# Fitting a minibinder to the aromatic face of a DUF1801 protein

An exposed surface rich in tyrosine poses a mixed chemical problem: its rings offer nonpolar contact, while its hydroxyls need hydrogen-bond partners once water is displaced. The site on this DUF1801 domain-containing protein, from the Terrabacteria group, was such a surface, built mainly from strands and loops and dotted with charges.

Target sequence: MTKTILSSKSKSTQNTTSVKEFIASLDKQTLKDSKVLVEMMQGISGSKPKLWNVGTIGFDSYHYKYDSGREGDSFIIGFYPRKGKITVYMMDGTARYSELLAKLGRHTTTGYCVYIKHLGDVELPILEQIMQRSYENIKSQDGHINQILWKAEK

Starting binder, a helical protein of 83 residues: SAERARLIRQALDGPEPAHIRANNVKELLEDSGEADELVARLQREFRRAFSGPSREAQNRALDRVLRENRPEIEAEIRRLEAQ

Co-folded model of the target and the binder:
Amino acid sequence: MTKTILSSKSKSTQNTTSVKEFIASLDKQTLKDSKVLVEMMQGISGSKPKLWNVGTIGFDSYHYKYDSGREGDSFIIGFYPRKGKITVYMMDGTARYSELLAKLGRHTTTGYCVYIKHLGDVELPILEQIMQRSYENIKSQDGHINQILWKAEK
Amino acid sequence: SAERARLIRQALDGPEPAHIRANNVKELLEDSGEADELVARLQREFRRAFSGPSREAQNRALDRVLRENRPEIEAEIRRLEAQ
Repeated sequence: MTKTILSSKSKSTQNTTSVKEFIASLDKQTLKDSKVLVEMMQGISGSKPKLWNVGTIGFDSYHYKYDSGREGDSFIIGFYPRKGKITVYMMDGTARYSELLAKLGRHTTTGYCVYIKHLGDVELPILEQIMQRSYENIKSQDGHINQILWKAEK
Repeated sequence: SAERARLIRQALDGPEPAHIRANNVKELLEDSGEADELVARLQREFRRAFSGPSREAQNRALDRVLRENRPEIEAEIRRLEAQ
């Protein structure tokens, strides 16, 4: 009776072969940038890349559960590579990184996304510092991310 | 195309938090070049959702935006499948 749909459905559907094939299918510039990001995020997380939904490459994972009862799994850090537009996901939001983002170089943001045309437009050490801090912030939440981050954002 | 339509369905119904799903749906629709009015509406409604007081409140609002716009998103999926 204690079986939950979540435990049977909250899984990565990907393997490392799928990531290599996906990256190999990208245009030359995006492939090059994706290899840099994979190396960076693998170094930060200690986790191999996995292909998440729709071509998002994610590293490590956490479980989220909202007060509404909605729950699922997510990657901790990751990116969505596309020709002329790379989305870097900030799972703890972009607002807390405003000072580092001001030093990043050419980009735009939404609440949880940093958009970059090409990695040549940005300072990679700054991007790495942002991603390192975001990874550690999410990892330190130990599965209670929404409650802890909610309090911090107030 | 049928592949883009499939990807939009996967993004819409995936296990990720709403802020990832919403961004993926918007970007896939935007790349089609044929859903400008829907994309503009989604962008405006997502921007309003990001003003929420917490991550959970923002994600609940984004889920609501996706749910309320699902008929239009499904209509665009069907148009892409017919191409």

All structures and effects on binding described here came from computation, not experiment.

## F50E

Binder Phe50, in helix 3, rested against the target's Gly111 and Tyr112. With glutamate in its place, the mutant was predicted to bind better, and the edit was kept. Glu50 preserved both contacts and added a hydrogen bond to the Gly111 backbone, suggesting that this target loop offered a polar partner that a phenyl ring could not use.

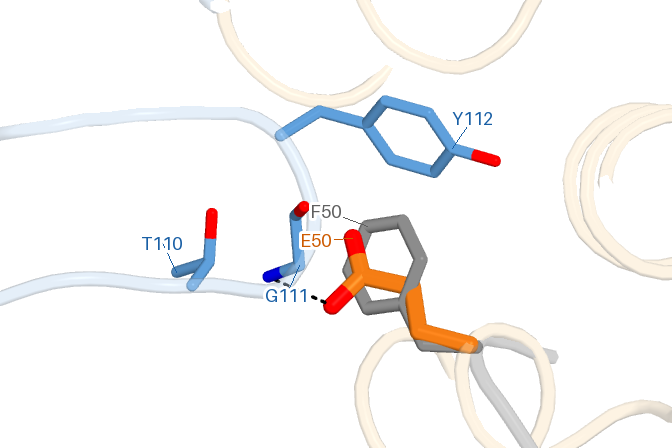
F50E beside target Thr110, Gly111 and Tyr112, with the old side chain in gray, the new one in orange and target residues in blue. Only one of the repeated predictions is pictured each time, with dashes for its possible hydrogen bonds; the text counts only contacts that most of the models share.

## E16D+E27P

Binder Glu16, in a loop, touched target Trp52 and made backbone-mediated hydrogen bonds with Asn53 and Tyr64. Binder Glu27, in helix 2, lay against target Tyr80, formed a salt bridge with Arg82 and hydrogen-bonded to Thr87.

The mutant was predicted to bind far worse and was discarded. It could not be placed reliably on the target, so its contacts were unknown. Proline may have disrupted the helix, and aspartate may have been too short, but the two effects were not separated.

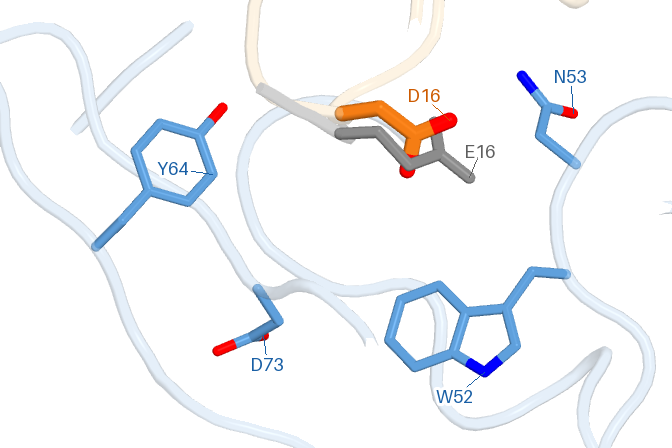
E16D, overlaid on the earlier design's pose, with target Trp52, Asn53, Tyr64 and Asp73.

## R55N

In the best design so far, Arg55 of binder helix 4 leaned on target Asp92 and Tyr112. Predicted affinity was higher with asparagine, which was carried forward alongside Glu50. Asn55 hydrogen-bonded to Tyr112 and touched target Trp150. The short amide probably met the tyrosine more precisely than the long, flexible arginine had.

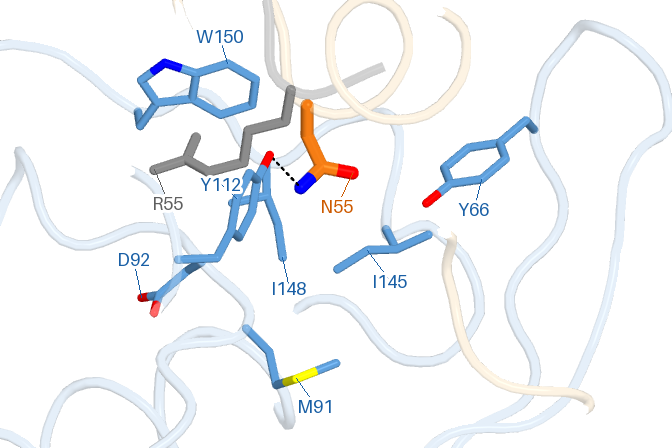
R55N among target residues including Asp92, Tyr112 and Trp150.

## N24Q+Q58N

Asn24, in binder helix 2, touched target Val54 and hydrogen-bonded to Tyr89. Gln58, in binder helix 4, lay against target Tyr112 and hydrogen-bonded to it. Lengthening the first amide and shortening the second was predicted to strengthen binding, and both edits joined the best design so far.

Gln24 stayed on Val54 but now bonded to the backbone of target Asn53, while Asn58 retained the Tyr112 contacts. Binder Leu7 lost its contact with Val54, and binder Gln10 its bond to Asn53. The longer reach of Gln24 was a plausible cause of the gain, although neither edit was tried alone.

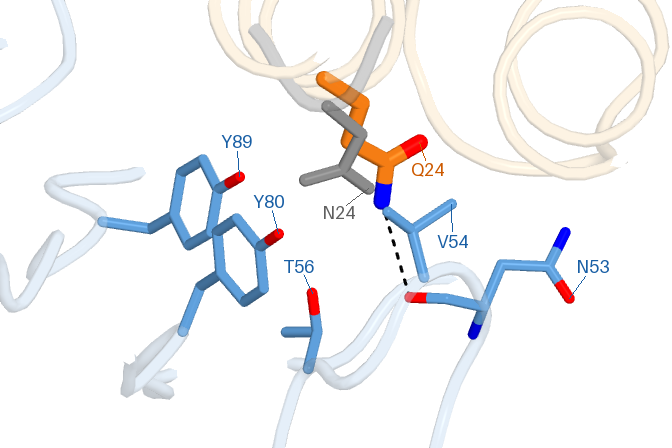
N24Q near target Asn53, Val54 and Tyr89.

## N23D

Binder Asn23, in helix 2, hydrogen-bonded to target Tyr89 and Tyr115 and nestled against them and Cys113. Aspartate left predicted affinity about the same and was not adopted. It made the same contacts, presumably because a carboxylate of similar size can also accept hydrogen bonds from tyrosine hydroxyls.

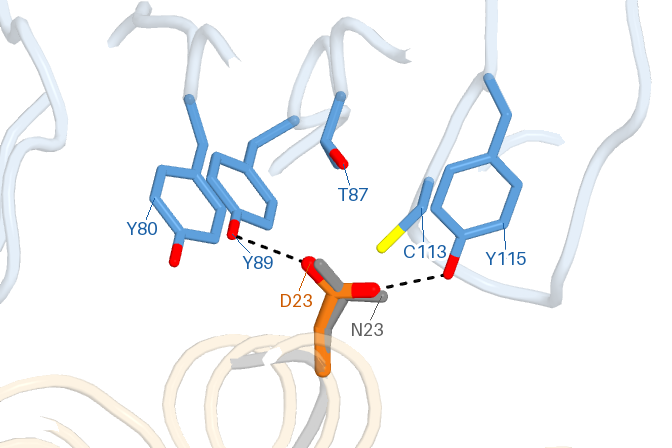
N23D with target Tyr89, Cys113 and Tyr115.

## E74D

Binder Glu74, in helix 4, had no lasting contact with the target. The aspartate mutant was predicted to bind about as well and was set aside. Asp74 also stayed clear of the interface, so the shortening probably had little to affect.

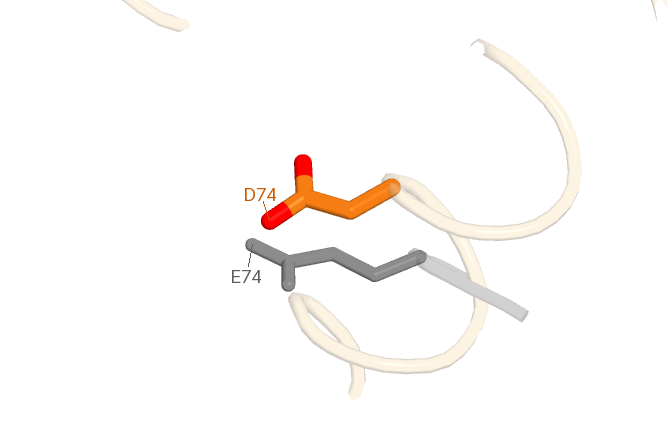
E74D, with no target residue near enough to be drawn.

## I20V+N23D

Binder Ile20, in helix 2, sat on a hydrophobic patch of target Phe75, Tyr89 and Met91, while binder Asn23 bridged target Tyr89 and Tyr115. Predicted affinity scarcely moved, and neither edit was kept. Val20 and Asp23 both held the old partners, suggesting that the patch could accommodate a slightly smaller branched side chain.

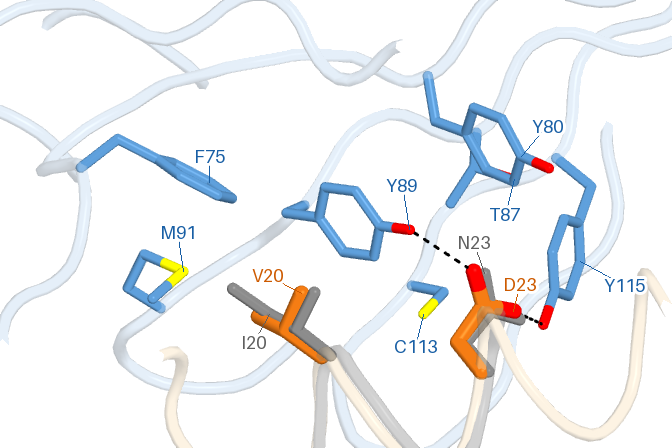
I20V+N23D with target Phe75, Tyr89, Met91 and Tyr115.

## E27L+S51R

Binder Glu27 engaged target Tyr80, Arg82 and Thr87, whereas Ser51, in binder helix 3, had no regular partner. The pair of edits was predicted to leave binding essentially unchanged and was not retained. Leu27 gave up the salt bridge and hydrogen bond but lay against target Tyr80, Arg82 and Lys85, and binder Arg51 found no steady contact. Nonpolar packing may have offset the lost polar interactions.

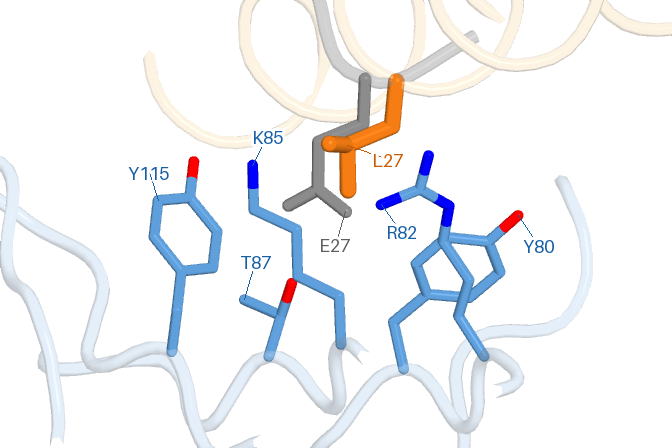
E27L with target Tyr80, Arg82, Lys85 and Thr87.

## R67E

Binder Arg67, in helix 4, lay outside the interface. Reversing its charge made little difference to predicted affinity, so arginine stayed. Glu67 likewise had no partner and was probably too remote for its charge to matter.

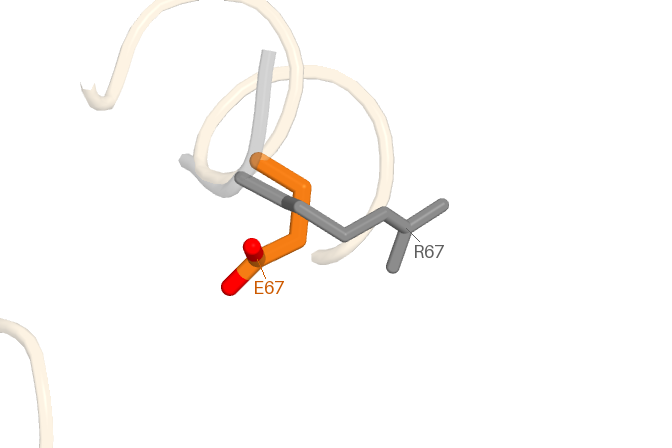
R67E, with no target residue within drawing range.

## D31Y

Binder Asp31, in helix 2, formed a salt bridge with target Arg82. The tyrosine mutant was predicted to bind much like the best design so far and was passed over. Tyr31 only grazed Arg82, implying that this salt bridge contributed little on balance.

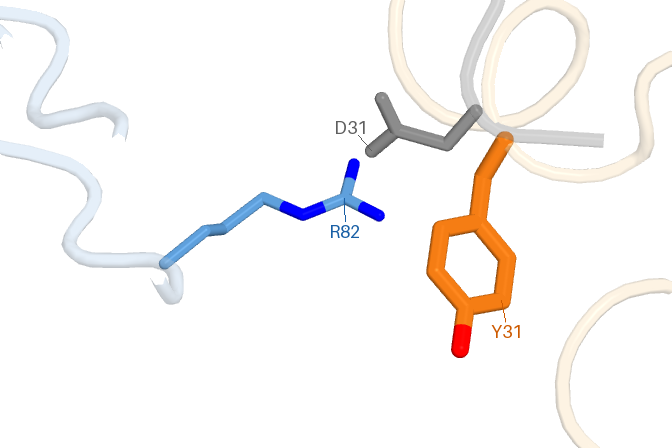
D31Y beside target Arg82.

## E50F

This edit restored the starting phenylalanine where binder Glu50 touched target Gly111 and Tyr112 and bonded to the Gly111 backbone. It was predicted to weaken binding, and glutamate remained.

Phe50 spread across target Thr110, Gly111, Tyr112 and Trp150, and its backbone hydrogen-bonded to Trp150, but the bond to Gly111 was gone. Together with F50E, this suggested that a well-placed polar side chain was worth more here than broader packing.

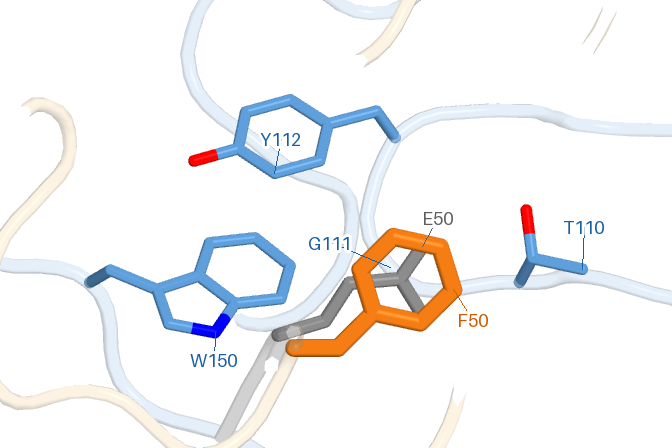
E50F with target Thr110, Gly111, Tyr112 and Trp150.

## N55E+N58Q

Binder Asn55 and Asn58 each touched target Tyr112 and hydrogen-bonded to it. Predicted affinity was lower for the mutant, so both asparagines stayed. Gln58 maintained its contacts, but Glu55 hardly reached the tyrosine. That made position 55 the likelier cause, though the return to Gln58 could also have contributed.

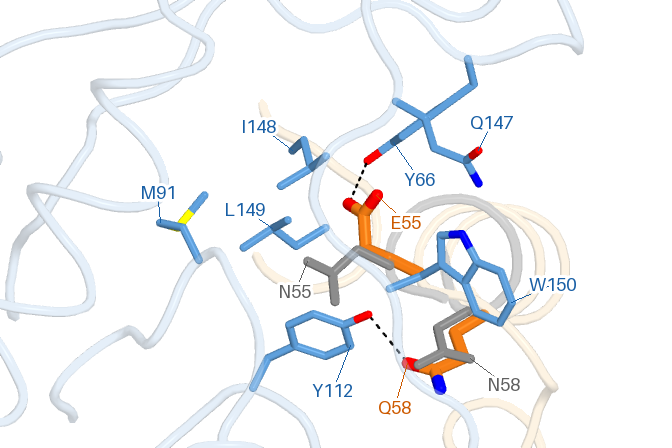
N55E+N58Q among target residues including Tyr66, Met91, Tyr112 and Trp150.

## N55P

Here binder Asn55, with its hydrogen bond to target Tyr112, was replaced alone. The proline mutant was predicted to bind worse and was dropped. Pro55 merely brushed Tyr112, and its side chain could not hydrogen-bond. The loss of that bond fitted the other results at this position, although proline might also have altered the local backbone.

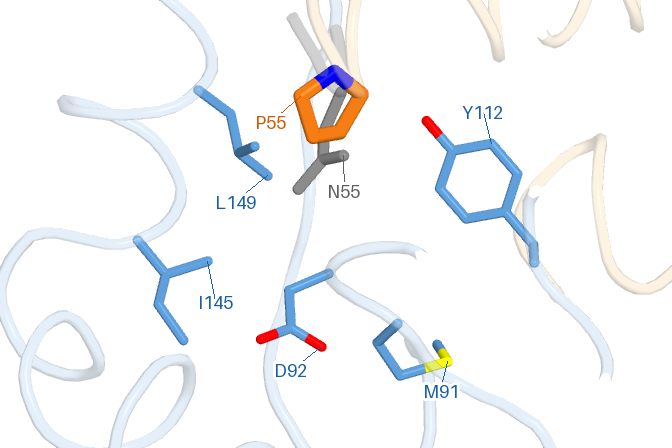
N55P near target Met91, Asp92 and Tyr112.

## N23F

Binder Asn23, the link between target Tyr89 and Tyr115, was exchanged for an aromatic residue. The edit was predicted to weaken binding and was not kept.

Phe23 contacted target Tyr80, Thr87, Tyr89, Cys113 and Tyr115 but hydrogen-bonded to none. Nearby, binder Lys26 lost its bond to Tyr115, and binder Glu27 its bond to Thr87. The ring probably covered hydroxyls without satisfying them and displaced its own neighbors.

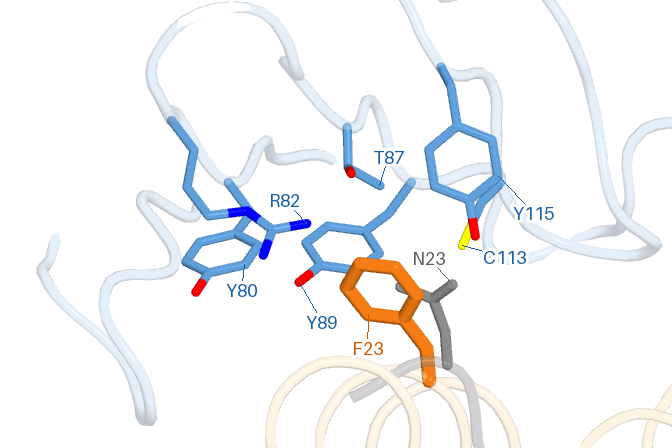
N23F with target Tyr80, Thr87, Tyr89, Cys113 and Tyr115.

## E56D

Binder Glu56, in helix 4, touched target Asp67 despite their shared negative charge. Predicted affinity was similar with aspartate, and glutamate was retained. Asp56 gained contact with target Tyr66 and a hydrogen bond to the Asp67 backbone, yet the like charges remained close, which may have limited any benefit.

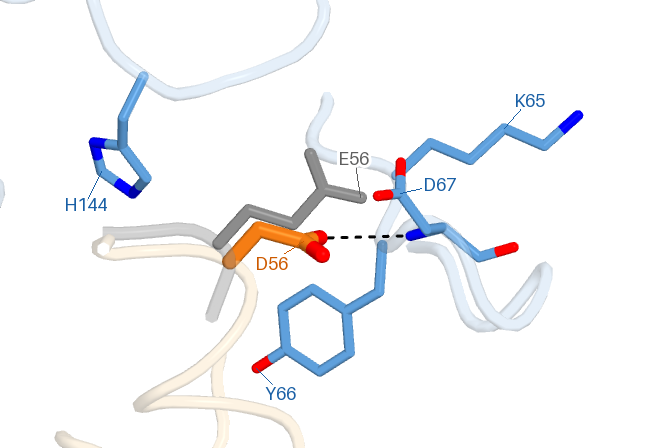
E56D beside target Tyr66 and Asp67.

## N23D+D36Q

Binder Asn23 bonded to target Tyr89 and Tyr115, while Asp36, in binder helix 3, made no persistent contact. The mutant was predicted to bind about equally well and was not carried forward. Asp23 again preserved the tyrosine bonds and Gln36 stayed off the target, consistent with N23D alone.

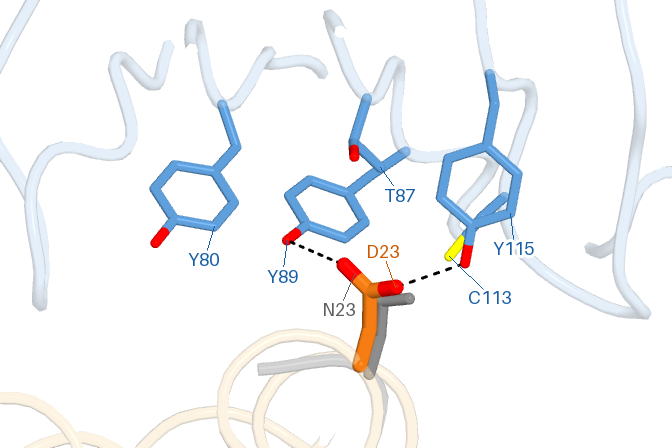
N23D among target Thr87, Tyr89, Cys113 and Tyr115.

## N23D+E27L

These edits lay a turn apart on binder helix 2, where Asn23 held target Tyr89 and Tyr115, and binder Glu27 met target Tyr80, Arg82 and Thr87. Predicted affinity was roughly unchanged, and neither was adopted. Asp23 kept its bonds, while Leu27 touched target Tyr80, Arg82, Lys85 and Tyr115. Packing again appeared to substitute for the salt bridge.

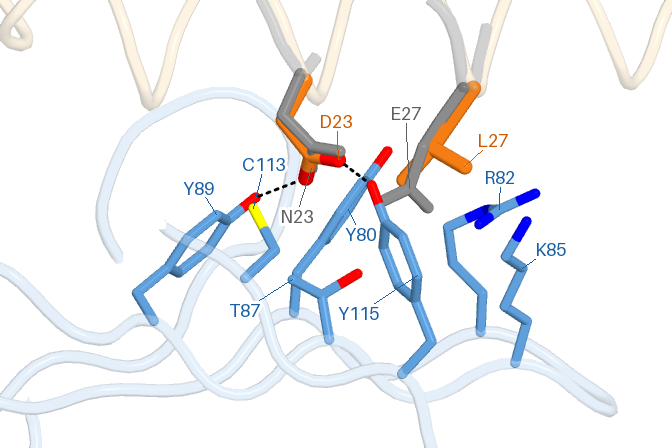
N23D+E27L with target Tyr80, Arg82, Lys85, Tyr89 and Tyr115.

## D13S

Binder Asp13, in helix 1, had no steady partner on the target. Serine was predicted to leave binding much as it was, and aspartate stayed. Ser13 was equally unengaged, which probably explained the result.

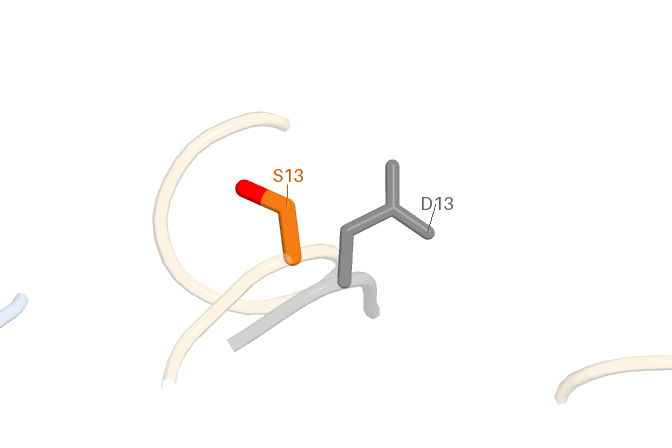
D13S, with no target residue close enough to show.

## The final design

The best design overall carried N24Q+F50E+R55N+Q58N. It was predicted to bind far better than the starting binder, and its interface was modelled with confidence.

Final sequence: SAERARLIRQALDGPEPAHIRANQVKELLEDSGEADELVARLQREFRRAESGPSNEANNRALDRVLRENRPEIEAEIRRLEAQ

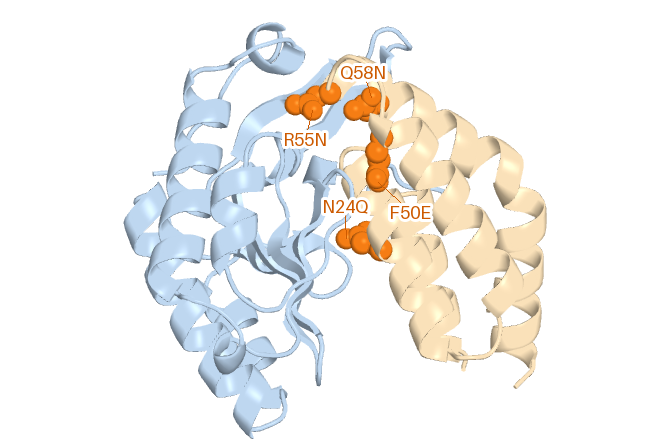
The final complex, with the target in pale blue, the binder in pale orange and the side chains changed by N24Q+F50E+R55N+Q58N as orange spheres.

## What this target wants from a binder

The predictions favored polar side chains of suitable reach around a hydrophobic contact. Binder Ile20 supplied that contact on target Phe75, Tyr89 and Met91, and valine was tolerated. On one side, the preferred binder residues were Glu50, bonded to the target's Gly111 backbone, and Asn55, bonded to its Tyr112. On the other, binder position 23 called for a small hydrogen-bonding residue, asparagine or aspartate, between target Tyr89 and Tyr115. Binder Gln24 and Asn58, reaching target Asn53 and Tyr112 respectively, were favored as a pair.

The salt bridges from binder positions 27 and 31 to target Arg82 each appeared replaceable, and edits away from the interface brought no predicted gain. The predictions argued against phenylalanine at binder positions 23 and 50, against residues at 55 that lost the Tyr112 hydrogen bond, and most strongly against E16D+E27P. On this aromatic face, covering more surface did not appear to repay the loss of the hydrogen bonds made from positions 23 and 50.